Nanobody variants against a copper-binding protein

The target was a copper-binding protein, or possibly one domain of it: MTPDNAFEPATVTIGVGERVGWINDSEWGHTVTAYEDGIPDEAAFFTTGEYDTERAARDAWPDGDLEVGETYEHTFEVAGEYDYFCVPHEDEMVGTVIVKDE

The starting nanobody, numbered sequentially along its chain, was: EVQLVESGGGLVQPGGSLRLSCAASGFTFSDSWMSWVRQAPGKGLEWIGRITPSGTPRYNPSLKSLVTISRDNSKNTLYLQMNSLRAEDTATYYCARKESEESSGGFYFFFFWGQGTTVTVSS

Predicted complex (target, then binder):
Amino acid sequence: MTPDNAFEPATVTIGVGERVGWINDSEWGHTVTAYEDGIPDEAAFFTTGEYDTERAARDAWPDGDLEVGETYEHTFEVAGEYDYFCVPHEDEMVGTVIVKDE
Amino acid sequence: EVQLVESGGGLVQPGGSLRLSCAASGFTFSDSWMSWVRQAPGKGLEWIGRITPSGTPRYNPSLKSLVTISRDNSKNTLYLQMNSLRAEDTATYYCARKESEESSGGFYFFFFWGQGTTVTVSS
């Protein structure tokens, strides 16, 4: 059984425009929340729960989580590195998506 | 390159049955954990279930009695059998590949590269 508080894999590499997401097949609710200063300047902020800023997503906890059995989709259209985290589990649940344009 | 091509969707009457297929290429299908997800119009994605490389399924508890996931590794094909279909099962259905090789559940990243196949349940 995988750890409940980890993104799997912690780092993934994809191509621009690939259609991707996260599935919560764990036992707990989690968020996928971008670090605003950890994504490319031209990229849109993203989080589960449809908040417009990292601060709003952090302040909304425990709202805005992805429940068990739910999925979250995001399209990465800007090449670069995207650091993200789970709000309640930030000390141990962080990840990176590397988006390649080549 | 990874490709997932869903098929088998269409118009079906309430109470009917339908089997969807997902043809996979560009990766070692027999080593991959695979999932089905769906998206009803105007709704978020809903996980249906997943299946291990050796063919052991696990289902969303709310859908468990209505669906069966199977695979044929010799044909690189994933299947979703749906029975007793209802209007609320109207959705676009996608197959997805789990990125991690971990042996059970978790919060994991996945790819769905296909366009999906649309099922409409209407009388």

All structures and binding effects described here were predicted by computation, and none was measured.

Trial 1 made E99→P + S104→R + G105→P in the binder's CDR3, and predicted affinity was higher than for the starting design. P99 kept the contact with target P9 but lost the one with V12. Where S104 had only grazed target T2, R104 formed a salt bridge with target E8, and P105 rested against target D25, which the glycine had brushed. Binder R58 and W113 gained hydrogen bonds to the target's D25 backbone and E18, respectively. Charge pairing and a stiffer loop may both have helped, though this trial could not separate them. All three substitutions were carried forward.

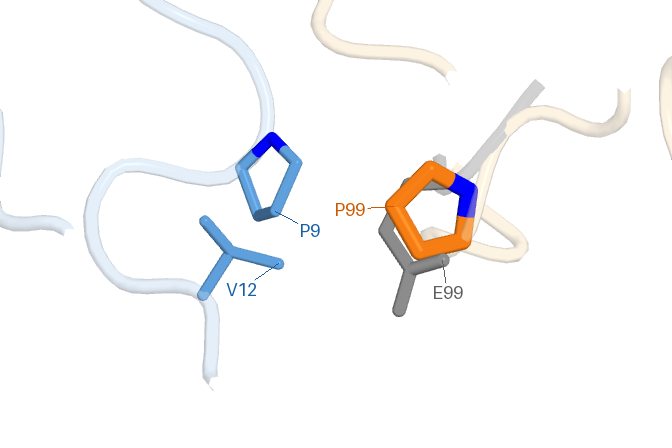
E99→P beside target P9 and V12, with the old side chain in gray, the new one in orange and target residues in blue. Throughout, dashed lines are the polar contacts of just the one model drawn; only those that persist from model to model count as bonds in the text.

Trial 2, E102→Y in CDR3, scored below the best design so far. The tyrosine still lay against target E8 and removed a close approach between negative charges, which would ordinarily be welcome. However, packing was lost between binder R58, P99 and F111 and target D25, P9 and E18, respectively. The larger ring may have shifted the binder enough to outweigh any electrostatic relief, and E102 stayed.

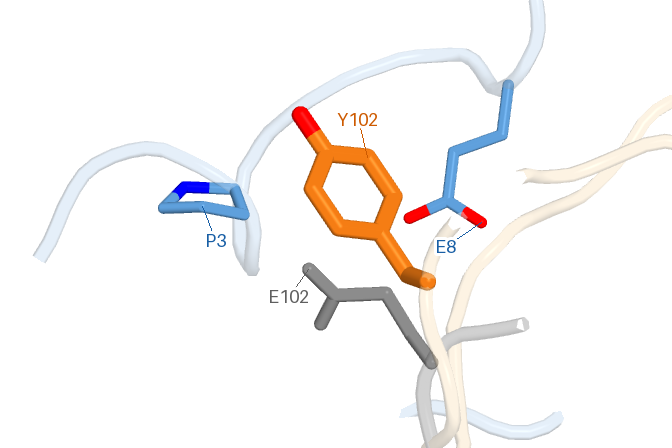
E102→Y near target P3 and E8, with the old binder laid onto the new pose.

In trial 3, P105→Y made the modelled interaction much weaker. The proline had sat against target D25, whereas the tyrosine variant could not be placed reliably on the target, leaving no new contacts to interpret. One possibility is that this part of CDR3 depended on proline's restricted backbone.

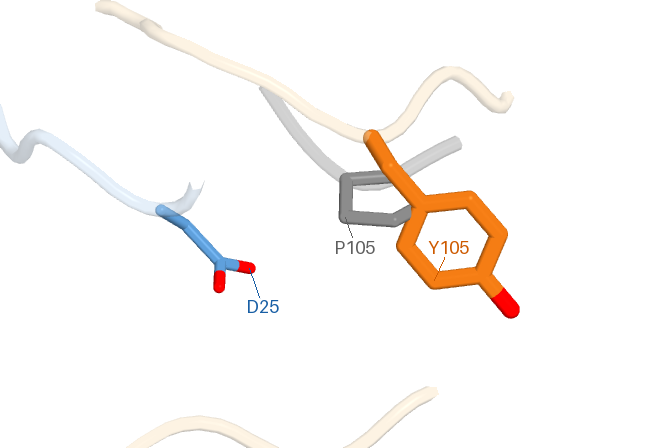
P105→Y next to target D25.

Trial 4 tested F110→K in CDR3, and predicted affinity was far lower. F110 had made a backbone hydrogen bond with target G21 while its ring covered G21, W22 and I23 on that strand. No dependable complex emerged with lysine. It could in principle make the same backbone bond, so the likelier problem was putting a charge on a largely nonpolar surface.

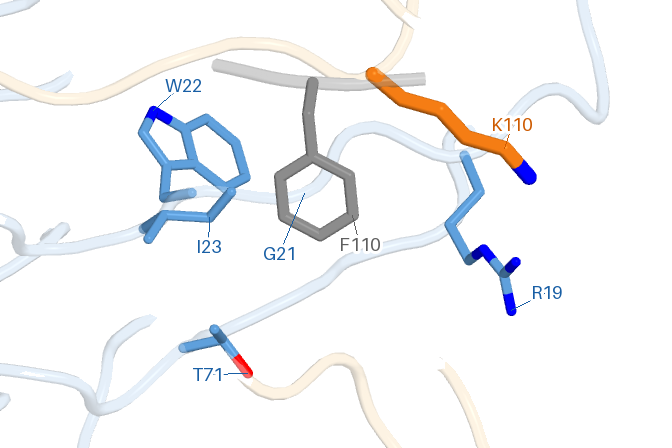
F110→K among target R19, G21, W22, I23 and T71.

Trial 5 combined E102→Y + G106→K + F110→E and scored far below the best design so far. E102 had lain beside target E8, G106 had bonded to the backbone of target D25 and S26, and F110 had covered the target strand around W22. The variant's binding position was unresolved. A charge at binder position 110 echoed trial 4, but the loss could not be assigned to any one substitution.

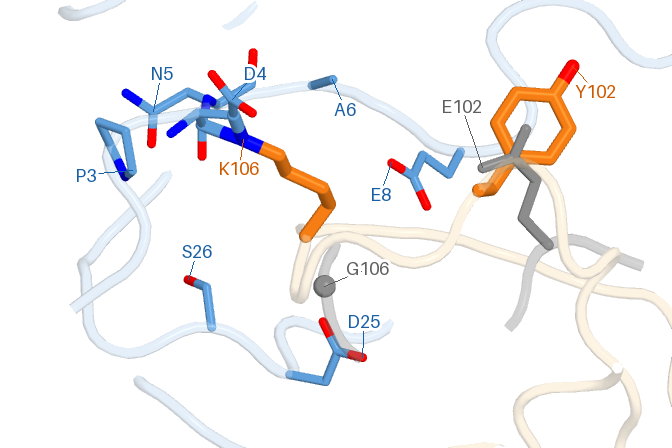
G106→K and E102→Y with nearby target residues, including E8, D25 and S26.

With Y108→P in trial 6, the modelled interaction became much weaker. This CDR3 tyrosine had touched target E8, I23 and D25 and shared a backbone hydrogen bond with I23. The prediction gave no trustworthy arrangement for the variant. Proline lacks an amide hydrogen and fits poorly into paired strands, so it may have disrupted the backbone pairing as well as removing the ring's contacts.

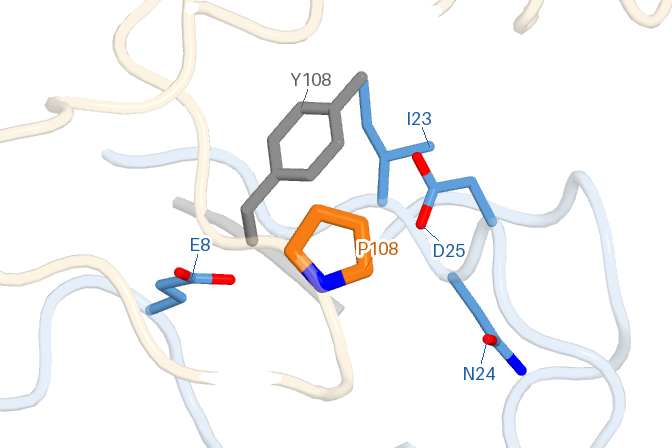
Y108→P beside target E8, I23, N24 and D25.

Trial 7 tried Y108→L at the same position, and predicted affinity was far lower here too. Leucine can adopt a strand backbone, yet the binder again found no well-defined position. This suggested that, in this version of the nanobody, the tyrosine side chain itself mattered, perhaps through its reach across target E8, I23 and D25. Y108 was retained.

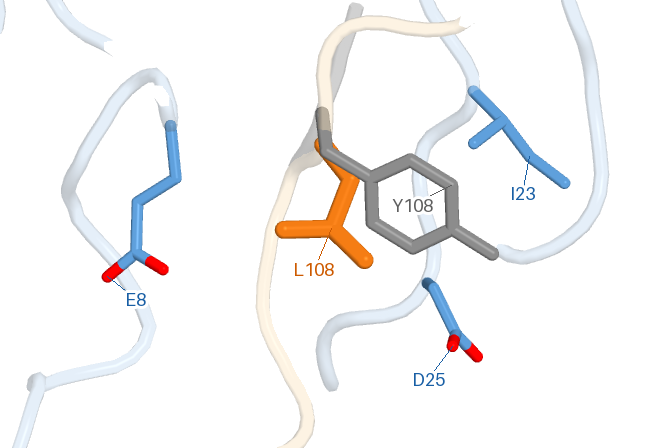
Y108→L beside target E8, I23 and D25.

Trial 8 introduced K98→I at the start of CDR3 and scored far above the best design so far. The lysine had made only glancing contact with target E8, while the isoleucine settled against target I23. Exchanging a charge that had no firm partner for a branched hydrophobic group plausibly suited this nonpolar patch. Binder Y108 stopped packing against I23, and the hydrogen bond to target R19 from binder Y94 gave way to one from the backbone of binder G114. Binder R58 also lost its bond to the target's D25 backbone. I98 was carried forward.

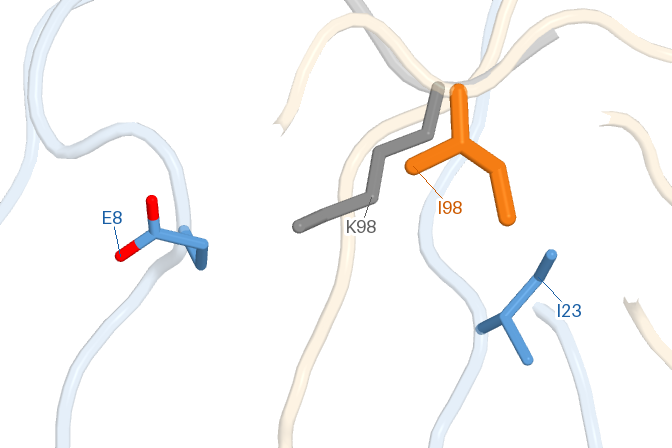
K98→I with target E8 and I23.

Trial 9 made R58→G + R104→K + F109→N, and the modelled interaction got much weaker. R58 in CDR2 had formed a salt bridge with target D25, while R104 by now only skimmed target T2, P3 and E8. F109 had occupied a hydrophobic site formed by target V12, I14, V20 and W22. No reliable complex was predicted. Losing the salt bridge or putting a polar amide in that site could each have been costly, but neither was tested alone.

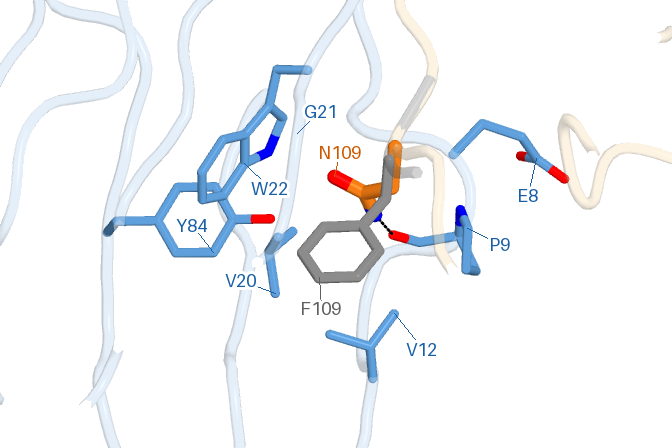
F109→N among target residues including V12, V20 and W22.

In trial 10, P105→G restored the starting residue, and predicted affinity was lower. The proline had only lightly touched target D25 and S26. Glycine made a backbone hydrogen bond to target E8, but binder S100 lost its own bond to that residue and binder E102 moved away from it. Together with trial 3, this suggested that proline served mainly to shape the loop, and it was kept.

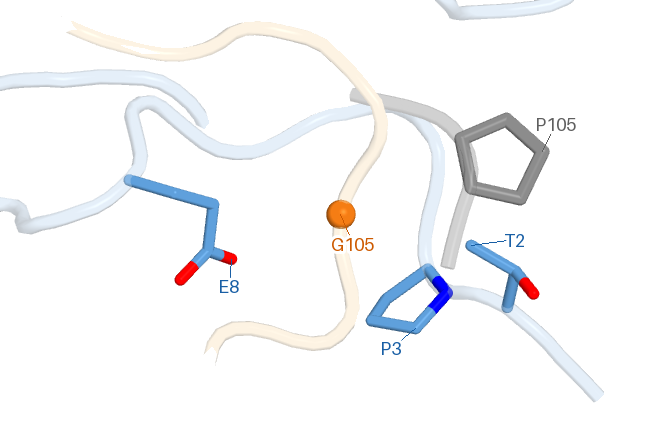
P105→G near target T2, P3 and E8, with the old binder superimposed on the new pose.

Trial 11 repeated Y108→L, now with I98 present, and scored about level with the best design so far. Leucine preserved both the contact with target E8 and the backbone bond with target I23, and binder P105 drew closer to target D25. Only K98→I distinguished this variant from that of trial 7, so the isoleucine appears to have made the ring dispensable, possibly by taking over the packing against I23. With no gain from leucine, Y108 remained.

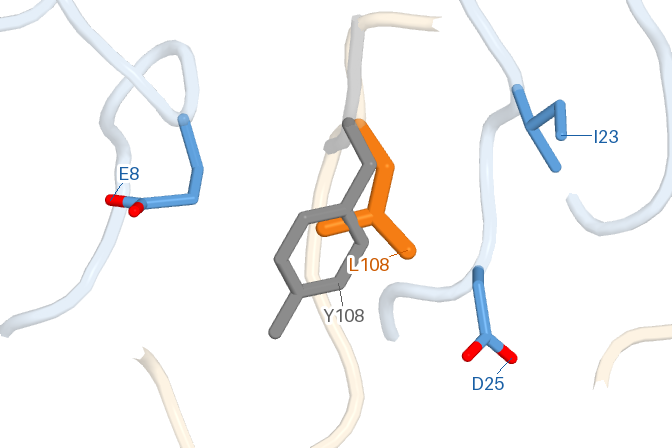
Y108→L with target E8, I23 and D25.

Trial 12 tested F107→D in CDR3, and predicted affinity was much lower. The phenylalanine had filled a pocket lined by target F7, W22, N24, H30, V32, L66 and M93, with its backbone bonded to target E8. The aspartate variant had no credible bound position. A short, charged side chain would probably leave this mostly hydrophobic pocket unfilled and be costly to strip of water.

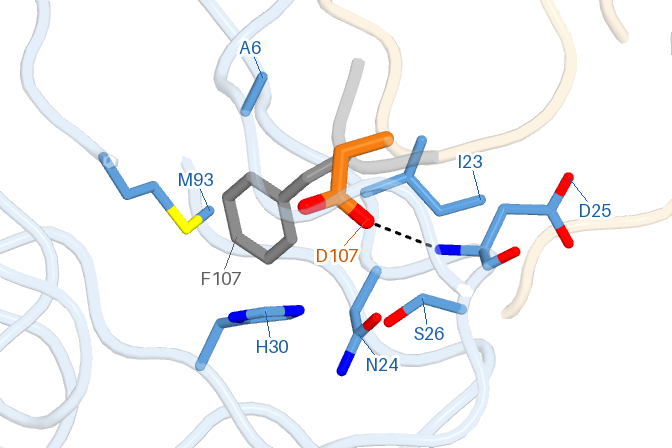
F107→D with target residues including N24, H30 and M93.

After R104→Y in trial 13, the modelled interaction was essentially unchanged. In place of the arginine's marginal contacts, tyrosine leaned on target T2 and hydrogen-bonded to target E8, while binder S100 picked up a contact with target P9. These additions brought no clear benefit, for reasons the contacts did not reveal, and the substitution was not kept.

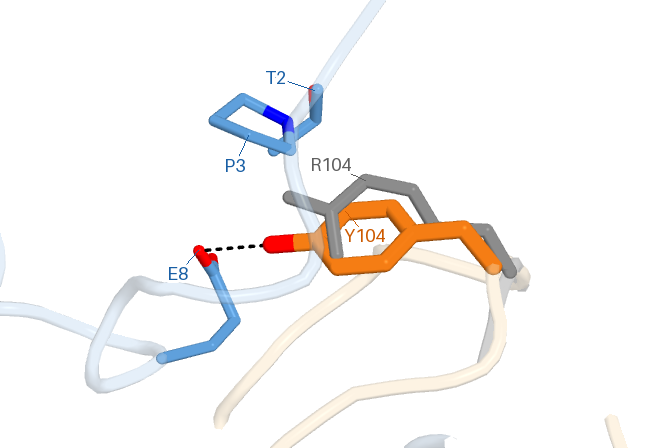
R104→Y near target T2, P3 and E8.

Trial 14, R104→H, also scored about the same as the best design so far. Histidine held no lasting contact with the target, where arginine had brushed T2, P3 and E8. The similar results for arginine, tyrosine and histidine suggested a tolerant position at the edge of the interface, with no need at this stage for the salt bridge seen in trial 1. R104 stayed.

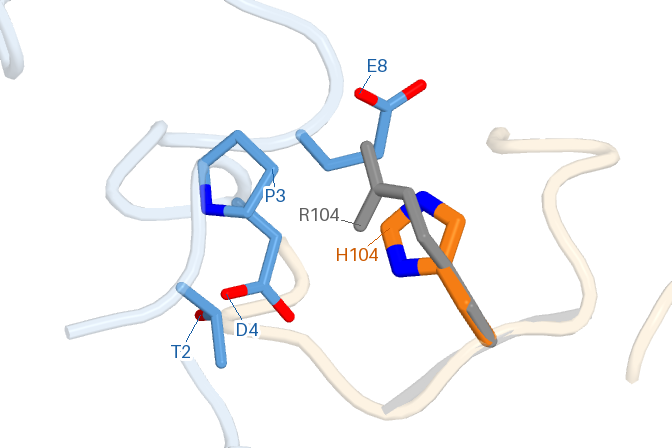
R104→H near target T2, P3, D4 and E8.

Trial 15 made W33→L in CDR1, and predicted affinity was higher. Neither tryptophan nor leucine touched the target consistently, so direct contacts did not explain the result. A smaller side chain might have let the binder's neighbouring loops settle more favorably, though that is conjecture. L33 was carried forward.

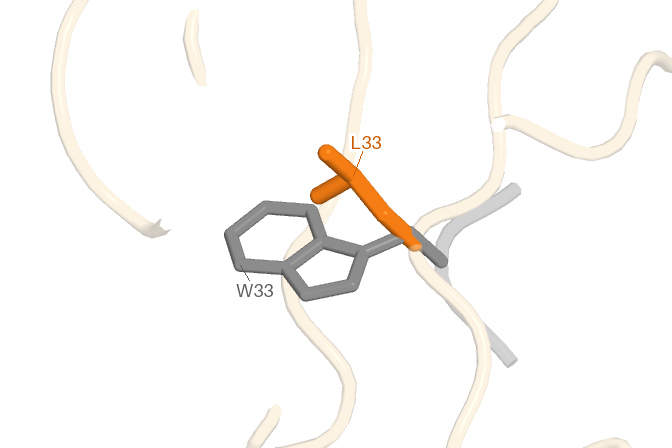
W33→L, with no target residue close enough to be drawn.

In trial 16, G106→Q left predicted affinity about where it was. Glutamine maintained the backbone hydrogen bonds with target D25 and S26 and added a contact with target E8, while binder F110 lost touch with target T71. This CDR3 position seemed to work through its main chain, with room for a longer side chain but no net reward for it. The glycine was retained.

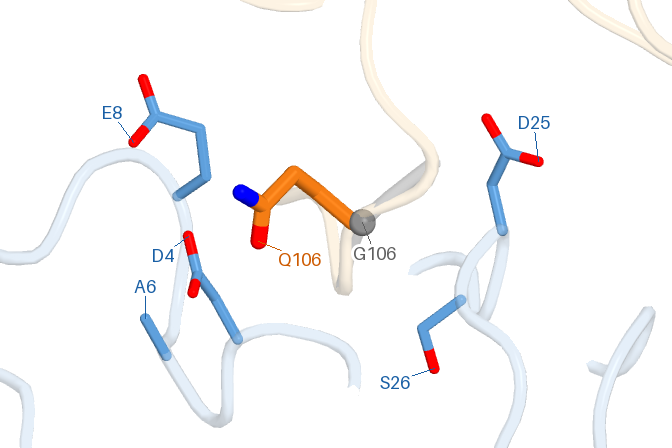
G106→Q among target D4, A6, E8, D25 and S26.

Trial 17 tested F109→Y, which scored far below the best design so far. The tyrosine kept the backbone bond with target E8, hydrogen-bonded to target Y84 and reached target P9 and V97, but no longer touched target I14. Binder I98 gained packing against target I23, whereas binder F111 and W113 lost their contacts with target E18, and binder F112 its contact with target V20. Accommodating the hydroxyl may have displaced the ring and loosened the end of CDR3, at a cost the new contacts did not repay.

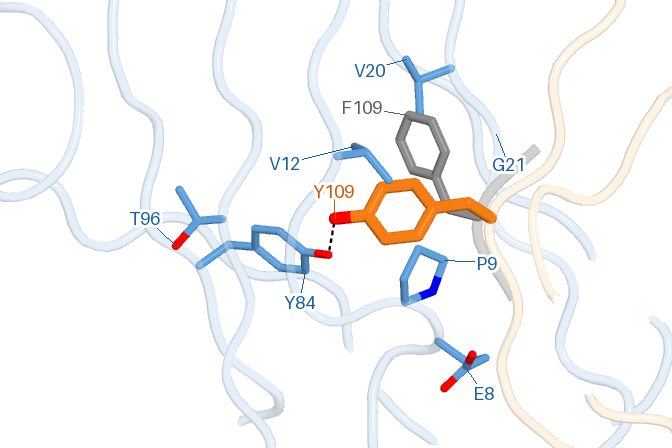
F109→Y with target residues including P9, V12, V20 and Y84.

Trial 18 combined P99→S + P105→K + Y108→D, and the modelled interaction was far weaker. P99 had contacted target P9, P105 had grazed target D25 and S26, and Y108 had lain against target E8. The variant could not be positioned with any certainty. Removing both prolines may have slackened CDR3, and aspartate may have been repelled by target E8, but their separate effects were unknown.

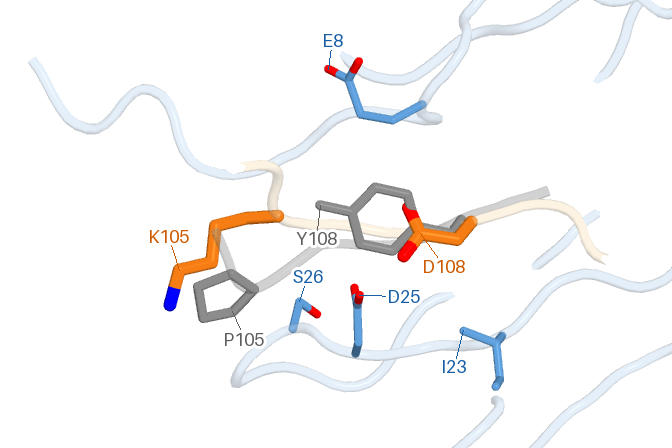
Y108→D and P105→K beside target E8, I23, D25 and S26.

Trial 19 made F112→S at the end of CDR3, with little change in predicted affinity. Serine kept the backbone bond and contact with target R19 but gave up the ring's contacts with target V20 and E73. Binder framework residues Q39 and Y94 gained hydrogen bonds to R19 as binder G114 lost its own, and binder W113 eased off target E18. Either the new bonds compensated or the ring had contributed little. F112 was kept.

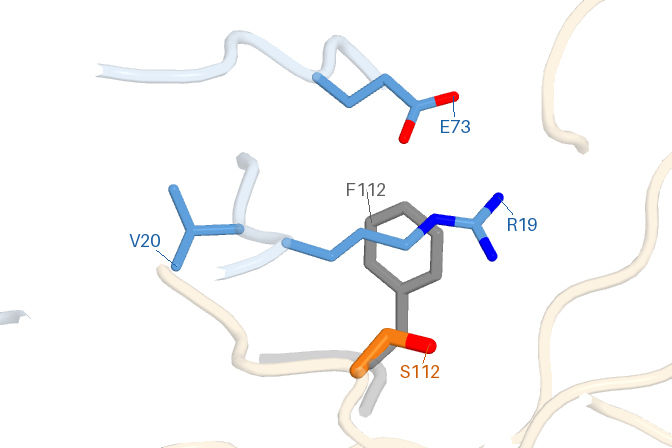
F112→S with target R19, V20 and E73.

The best design overall came from trial 15. It carried W33→L + K98→I + E99→P + S104→R + G105→P, scored far above the starting nanobody and had a confidently predicted interface.

Its sequence was: EVQLVESGGGLVQPGGSLRLSCAASGFTFSDSLMSWVRQAPGKGLEWIGRITPSGTPRYNPSLKSLVTISRDNSKNTLYLQMNSLRAEDTATYYCARIPSEESRPGFYFFFFWGQGTTVTVSS

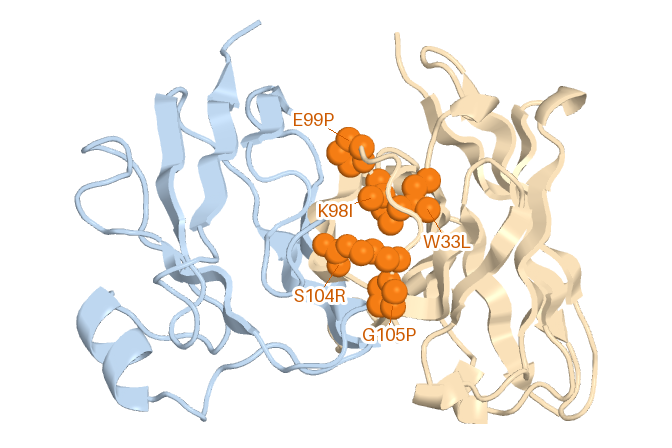
The whole final complex, with the target in pale blue, the binder in pale orange and side chains that differ from the start as orange spheres.

Taken together, the predictions favored a binder whose CDR3 ran as a strand along the target from R19 to S26. Binder positions 106, 108, 110 and 112 made backbone hydrogen bonds to that stretch, while 107 and 109 bonded to the backbone of target E8. Phenylalanine was the preferred side chain among those tried at binder 107, in the pocket around target W22, V32 and M93; at 109, against target V12, I14 and V20; and at 110, over target G21 to I23. Beside this core, binder R50 and R58 formed salt bridges with target D25 in the final model, although neither was tested alone.

The predictions also favored isoleucine over lysine at binder 98, proline at 105 and leucine over tryptophan at 33. None of these held a firm target contact in the final model, so they may have acted through the binder's shape. Binder positions 104, 106 and 112 tolerated the single substitutions tried, and 108 accepted leucine only once I98 was present, making tyrosine the safer choice. The changes to avoid in the binder were a charge at 107 or 110, even an added hydroxyl at 109, proline within the paired strand at 108, and tyrosine at 102 or 105.